# Changing a nanobody against a Nitrosopumilus output domain-containing protein

The target was a Nitrosopumilus output domain-containing protein from Candidatus Marsarchaeota group 2.

Target sequence: MVLPLSEREAEIADCVDKVLTEVLGEFAKRAIMITMNEKGITPSDIVNQPDRFMDGLRSVFGSGAGVLEKAFIFEVCKRFRVDTRSVANLSFADLVKRMRNHSEG

Starting nanobody, numbered sequentially along the chain: QVQLVESGGGLVQAGGSLRLSCAASGFTENIAASHWYRQAPGKEREWVAAIFHRGGLTHYADSVKGRFTISRDNAKNTVYLQMNSLKPEDTAVYYCNVLIVDEEFTLSHYWGQGTQVTVSS

The two are predicted to dock like this:
Amino acid sequence: MVLPLSEREAEIADCVDKVLTEVLGEFAKRAIMITMNEKGITPSDIVNQPDRFMDGLRSVFGSGAGVLEKAFIFEVCKRFRVDTRSVANLSFADLVKRMRNHSEG
Amino acid sequence: QVQLVESGGGLVQAGGSLRLSCAASGFTENIAASHWYRQAPGKEREWVAAIFHRGGLTHYADSVKGRFTISRDNAKNTVYLQMNSLKPEDTAVYYCNVLIVDEEFTLSHYWGQGTQVTVSS
Repeated sequence: MVLPLSEREAEIADCVDKVLTEVLGEFAKRAIMITMNEKGITPSDIVNQPDRFMDGLRSVFGSGAGVLEKAFIFEVCKRFRVDTRSVANLSFADLVKRMRNHSEG
Repeated sequence: QVQLVESGGGLVQAGGSLRLSCAASGFTENIAASHWYRQAPGKEREWVAAIFHRGGLTHYADSVKGRFTISRDNAKNTVYLQMNSLKPEDTAVYYCNVLIVDEEFTLSHYWGQGTQVTVSS
């Protein structure tokens, strides 16, 4: 079953929001999003420019952002019922691009 | 004013263990995340490990995975690095870094002064 693009994007964004809340809590999540917004990175970038979004997180957390990236990938795979082994070599940004551009082929 | 004090460094034989501590004080806010970095003579500073304080999730550089463990005690605002199976290549000054979120949602990184770890062969 293939969801419409807008629904896939909403689900991806929800996965990221869920992970940030569970790992950091609402207070730190809000602070991170404000800090990233000051750099011109908004929540819409999660799906529209995921490379810029991940660069923003790396600027805040350094190399430790890798934990968040792995958690995002896992949550997206869980939500879309994708085998994590099938995407083991993809970045979060690559996974988002794949999920946005997915079509019946 | 935010202060970070690293301790626990020293001289140890290869195969030995050390536990580093980084005690943070001078703030009322929560620590969101902490890191350990290290810098060997003549090399650039490299990242070692990270911990997210609320959930306790951890991440490690490949060179230390399985040998080092980062942990925290939120009540004491202290971050630890347990270093086991030490190698001469681990010789470096180790720095802690903490990310603090203030009441206005500003994120600030603070660095400790560093503690020397020397591993003899």

All structures and outcomes here were computed predictions, not laboratory measurements.

## Mutant 1: F105I

Binder F105, in CDR3, lay against target F27, R30, A31 and I34. Introducing F105I lowered the predicted affinity, so the starting design was kept. The mutant could not be placed reliably, leaving its contacts unknown. Isoleucine may have covered this helical surface less well than a flat ring.

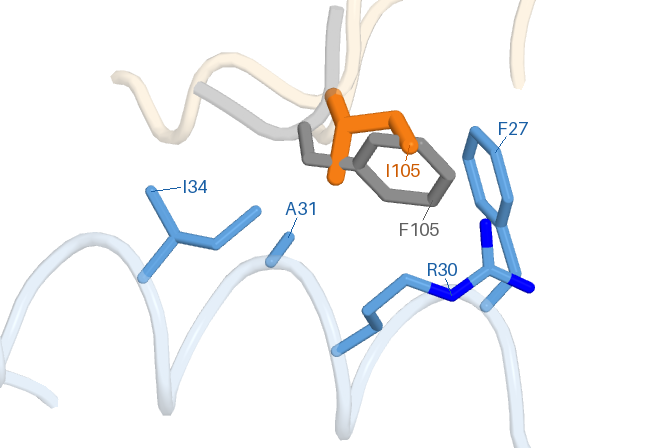
F105I beside target F27, R30, A31 and I34, with the old side chain gray, the new one orange and target residues blue. In every panel, a dashed line is a polar contact in that particular model; the text follows the consensus of the predictions, so the two can differ.

## Mutant 2: L99Y

In the binder's CDR3, L99 touched target F61. For the L99Y mutant, predicted affinity held roughly steady, and leucine stayed. Tyrosine contacted target V60 and F61 and hydrogen-bonded to their backbones. However, binder H109 lost its hydrogen bond to target V60, and binder L107 left target A31, so gains and losses probably cancelled.

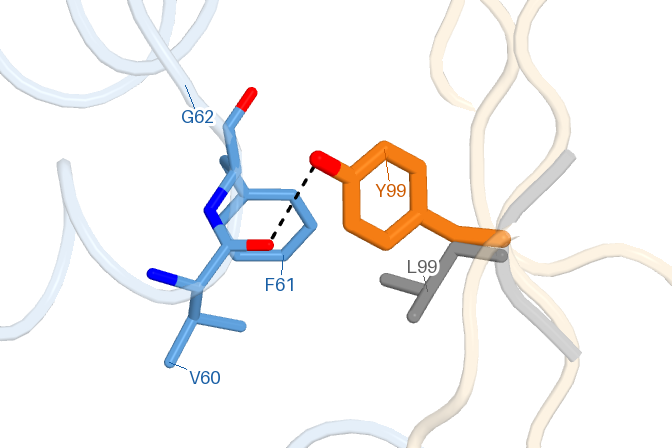
L99Y beside target V60, F61 and G62.

## Mutant 3: H59D+F105Y

Binder H59, in CDR2, rested on target G66, V67 and K70, while binder F105 covered target F27, R30, A31 and I34. H59D+F105Y brought an improvement in predicted binding and became the best design so far.

Aspartate gave up target G66 but formed a salt bridge with K70. Tyrosine kept the ring's contacts and added a hydrogen bond to target R30, while binder L107 lost target V60. Either new polar interaction could have helped; this mutant could not separate them.

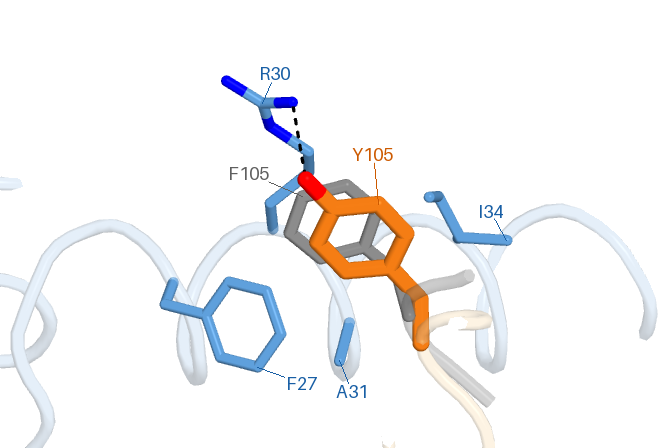
F105Y beside target F27, R30, A31 and I34.

## Mutant 4: G55V

Binder G55, in CDR2, shared a backbone-to-backbone hydrogen bond with target V23. Introducing G55V raised predicted affinity greatly, and the change was carried forward. Valine nestled against V23 in place of that bond, and binder R54 gained a hydrogen bond to the backbone of target E22. The added side chain probably buried nonpolar surface and may have steadied the loop.

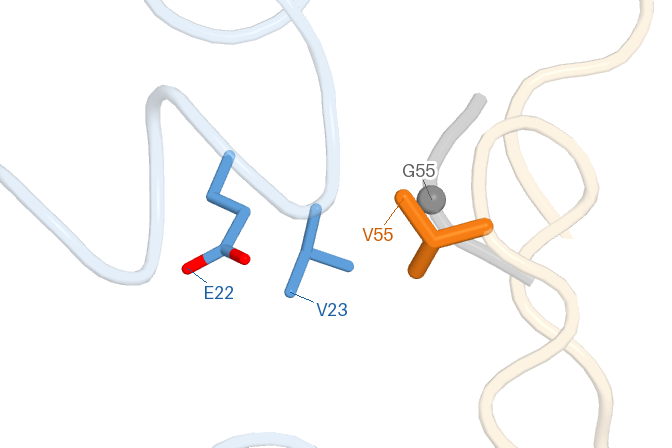
G55V beside target E22 and V23.

## Mutant 5: D59E

Binder D59 formed the salt bridge with target K70. For the D59E mutant, predicted affinity declined, so aspartate stayed. Glutamate preserved the bridge and leaned on target V67 and K70, but binder H109 lost contact with target F61. With charge unchanged, the longer, more flexible side chain may have fitted less comfortably.

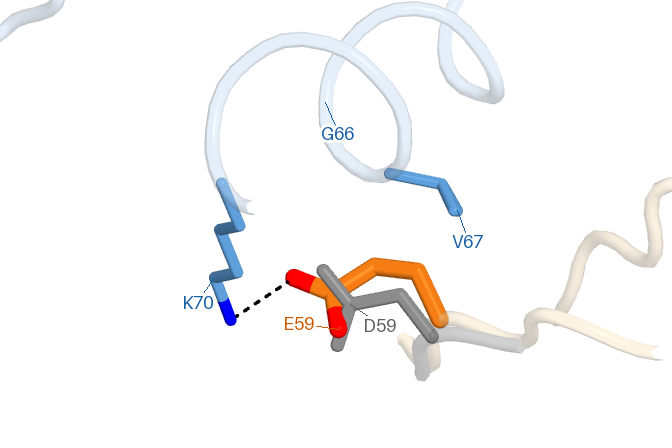
D59E beside target G66, V67 and K70.

## Mutant 6: R54S

Binder R54, in CDR2, stretched along target V23, L24 and G25 and hydrogen-bonded to the E22 backbone. With R54S came a steep decline in predicted binding, and the change was dropped. Serine only grazed V23, L24 and G25 and lost the hydrogen bond, presumably because it was too short.

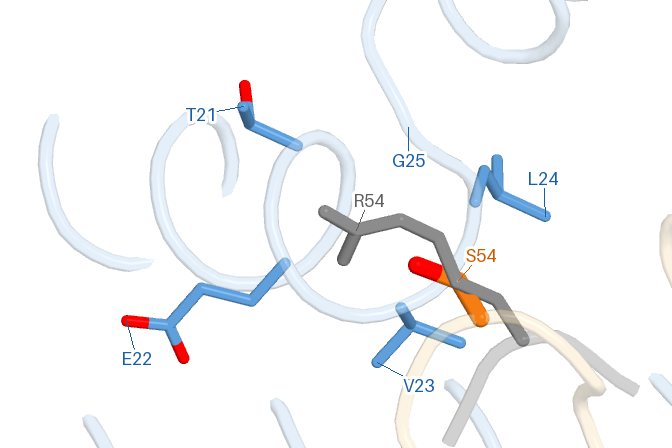
R54S beside target T21, E22, V23, L24 and G25.

## Mutant 7: F52Y+Y105W

Binder F52, in CDR2, sat among target V23, L24, F61, G64, V67 and L68. Binder Y105 covered target F27, R30, A31 and I34, hydrogen-bonding to R30. Introducing F52Y+Y105W lowered predicted affinity sharply, and neither change was kept.

Both new rings retained their neighbours. Binder Y52 added a hydrogen bond to the target G64 backbone, while W105 lacked the bond to target R30. Burying a hydroxyl in a hydrophobic site, losing that bond, or both could have been responsible.

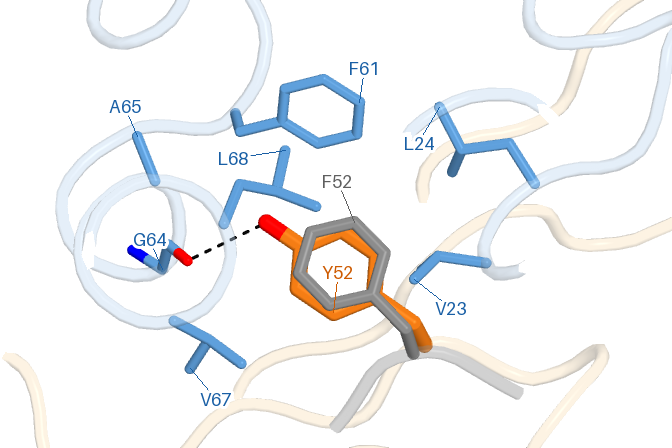
F52Y among target V23, L24, F61, G64, V67 and L68.

## Mutant 8: Y105S

Binder Y105 spanned target F27, R30, A31 and I34. For the Y105S mutant, predicted affinity fell far below that of the best design so far. Serine merely brushed A31 and I34, suggesting that a hydroxyl was of little use without a ring to cover the helix and reach R30.

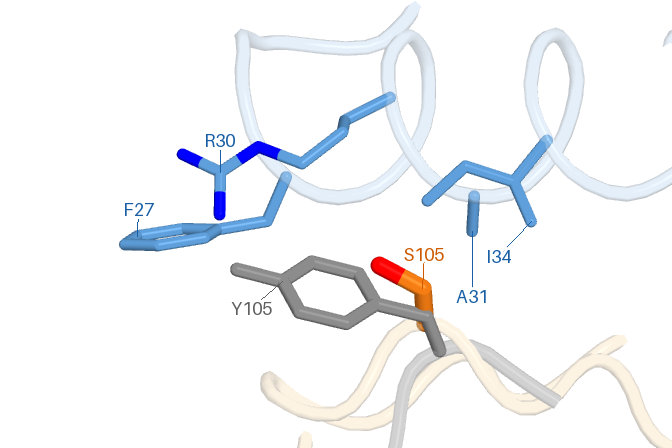
Y105S beside target F27, R30, A31 and I34.

## Mutant 9: L57D

Binder L57, in CDR2, touched target V23 and V67. L57D produced a large decline in predicted binding and was discarded. Aspartate held on to V67 alone. Placing a charge against these valines probably cost favourable interactions with water as well as hydrophobic contact.

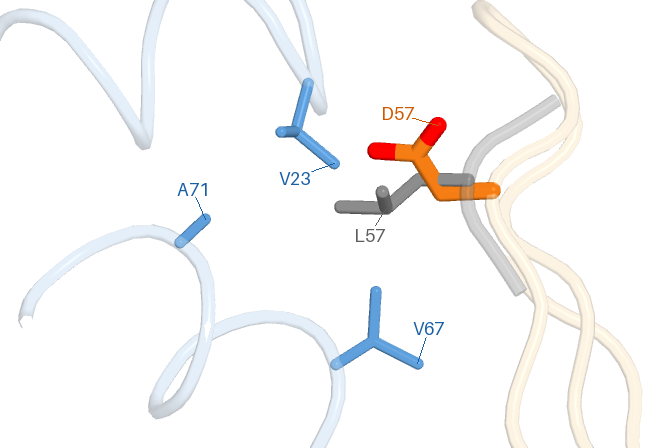
L57D beside target V23, V67 and A71.

## Mutant 10: Y105F

Binder Y105 hydrogen-bonded to target R30 while lying across the surrounding helix. Introducing Y105F lowered predicted affinity, so tyrosine stayed. Phenylalanine still touched target F27, R30, A31 and I34 but could not make the bond. This reversal isolated the hydroxyl and suggested that it had contributed to the gain in mutant 3.

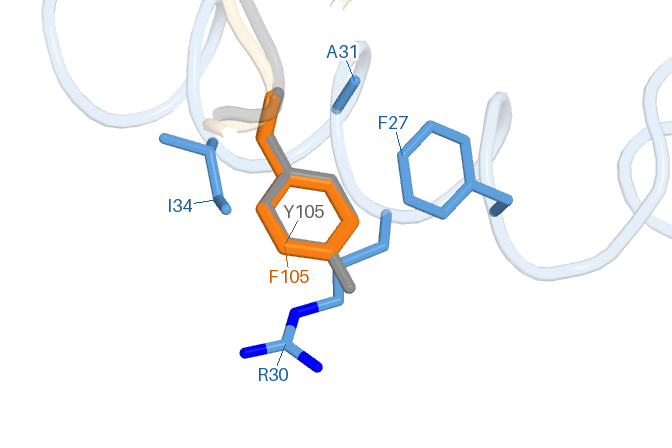
Y105F beside target F27, R30, A31 and I34.

## Mutant 11: F52W

Binder F52 occupied the site lined by target V23, L24, F61, G64, V67 and L68. For the F52W mutant, predicted affinity declined steeply, and phenylalanine was retained. Tryptophan reached all the same residues except G64. The site may have been too tight for the larger ring.

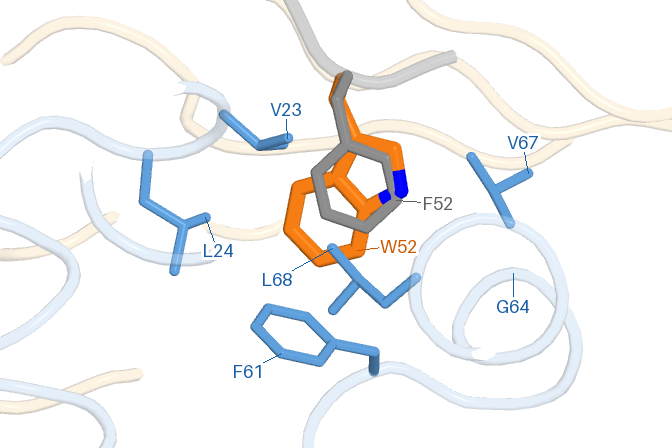
F52W among target V23, L24, F61, G64, V67 and L68.

## Mutant 12: E29S+Y105F

Binder E29, in CDR1, touched target F27, as did binder Y105, which also hydrogen-bonded to target R30. E29S+Y105F gave no clear shift in predicted binding and was not adopted. Serine made no lasting target contact, and phenylalanine kept the ring's contacts without the bond. Since Y105F alone had fared worse, E29S may have compensated, but the contacts did not show how.

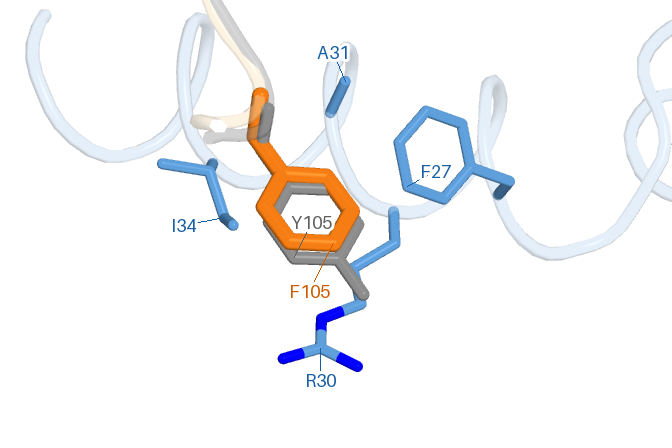
Y105F, from E29S+Y105F, beside target F27, R30, A31 and I34.

## Mutant 13: R54Y

Binder R54 contacted target V23, L24 and G25 and the backbone of E22. Introducing R54Y lowered predicted affinity, so arginine remained. Tyrosine lost the hydrogen bond to E22 but kept the other contacts. The setback was milder than with serine, suggesting that both surface coverage and the bond mattered.

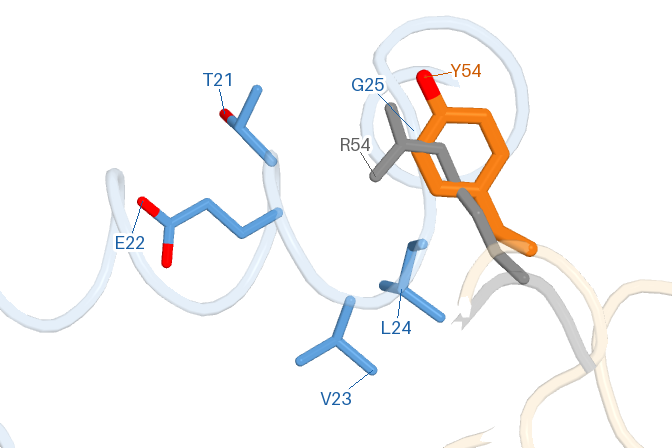
R54Y beside target T21, E22, V23, L24 and G25.

## Mutant 14: V55T

Binder V55 rested against target V23. For the V55T mutant, predicted affinity dropped sharply, and valine stayed. Threonine still touched V23, so the contacts alone did not explain the loss. It has nearly valine's shape, with a hydroxyl replacing a methyl, which pointed to a need for nonpolar character here.

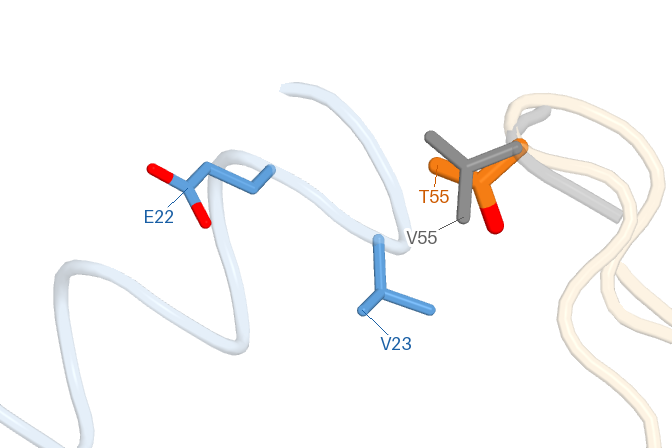
V55T beside target E22 and V23.

## Mutant 15: A32V

Binder A32, in CDR1, had no consistent contact with the target. A32V yielded an improvement in predicted binding and became the best design so far. Valine reached target A28, although binder V101 lost target A28 and A31, and binder L107 lost target T35. The larger hydrophobic side chain may have filled a gap well enough to outweigh those losses.

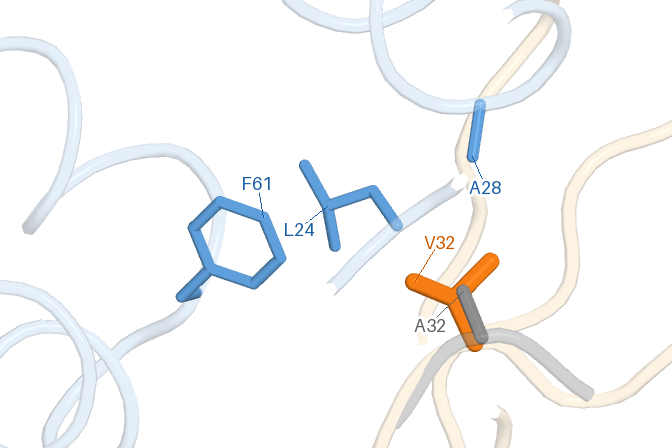
A32V beside target L24, A28 and F61.

## Mutant 16: T106R

Binder T106, in CDR3, made no stable target contact. Introducing T106R kept predicted affinity about the same, and threonine stayed. Arginine found no partner either, which probably explained the indifference. Binder H35 lost contact with target S63 at no evident cost.

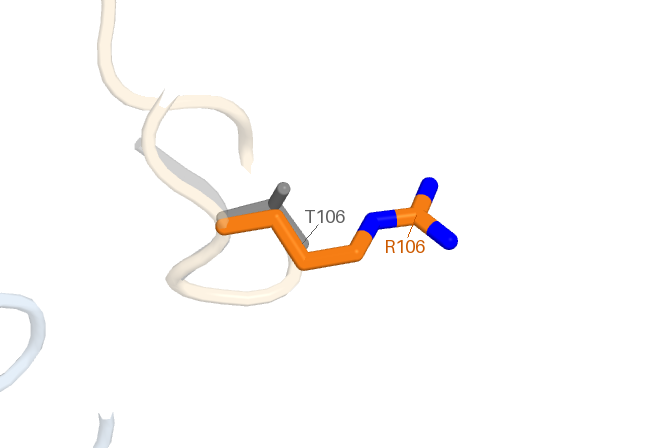
T106R, with no target residue near enough to draw.

## Mutant 17: E29S

In the best design so far, binder E29 no longer touched the target consistently. For the E29S mutant, predicted affinity held steady, and the change was not kept. Serine also made no lasting contact, suggesting that this position contributed little in this design.

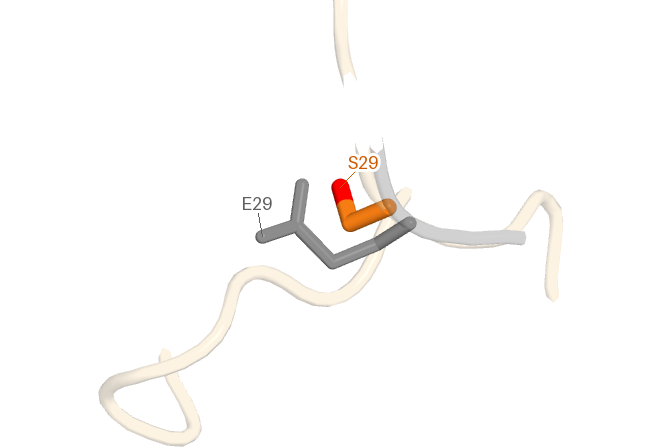
E29S, with no target residue near enough to draw.

## What the predictions favoured

The best design overall carried A32V+G55V+H59D+F105Y. It had a confidently modelled interface and was predicted to bind far better than the starting nanobody.

Final sequence: QVQLVESGGGLVQAGGSLRLSCAASGFTENIVASHWYRQAPGKEREWVAAIFHRVGLTDYADSVKGRFTISRDNAKNTVYLQMNSLKPEDTAVYYCNVLIVDEEYTLSHYWGQGTQVTVSS

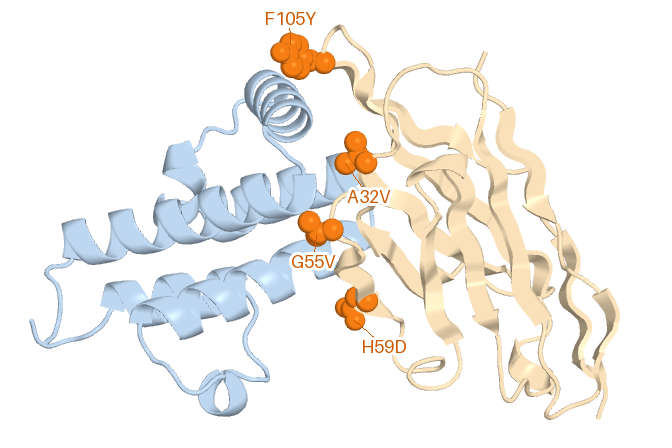
The final complex, with the target pale blue, the binder pale orange and side chains that differ from the start as orange spheres.

In CDR2, the predictions favoured a close hydrophobic fit to the target surface around V23 and V67, using binder F52, V55 and L57. Polar interactions bordered this patch. The long arginine at binder position 54 reached the target E22 backbone, and an acid at 59 paired with target K70. Aspartate outperformed glutamate there, although H59D was never tested alone.

In CDR3, they favoured tyrosine at 105, combining a ring against the helix with a hydrogen bond to target R30. In CDR1, they favoured valine over alanine at 32, facing target A28. Binder H35 and H109 hydrogen-bonded to the target backbone at F61 and V60, respectively, but were never varied.

The predictions argued most strongly against polar or charged side chains at binder positions 55 and 57, short ones at 54 and 105, and extra bulk at 52. Lone changes at 29 and 106, away from steady target contact, offered no predicted gain.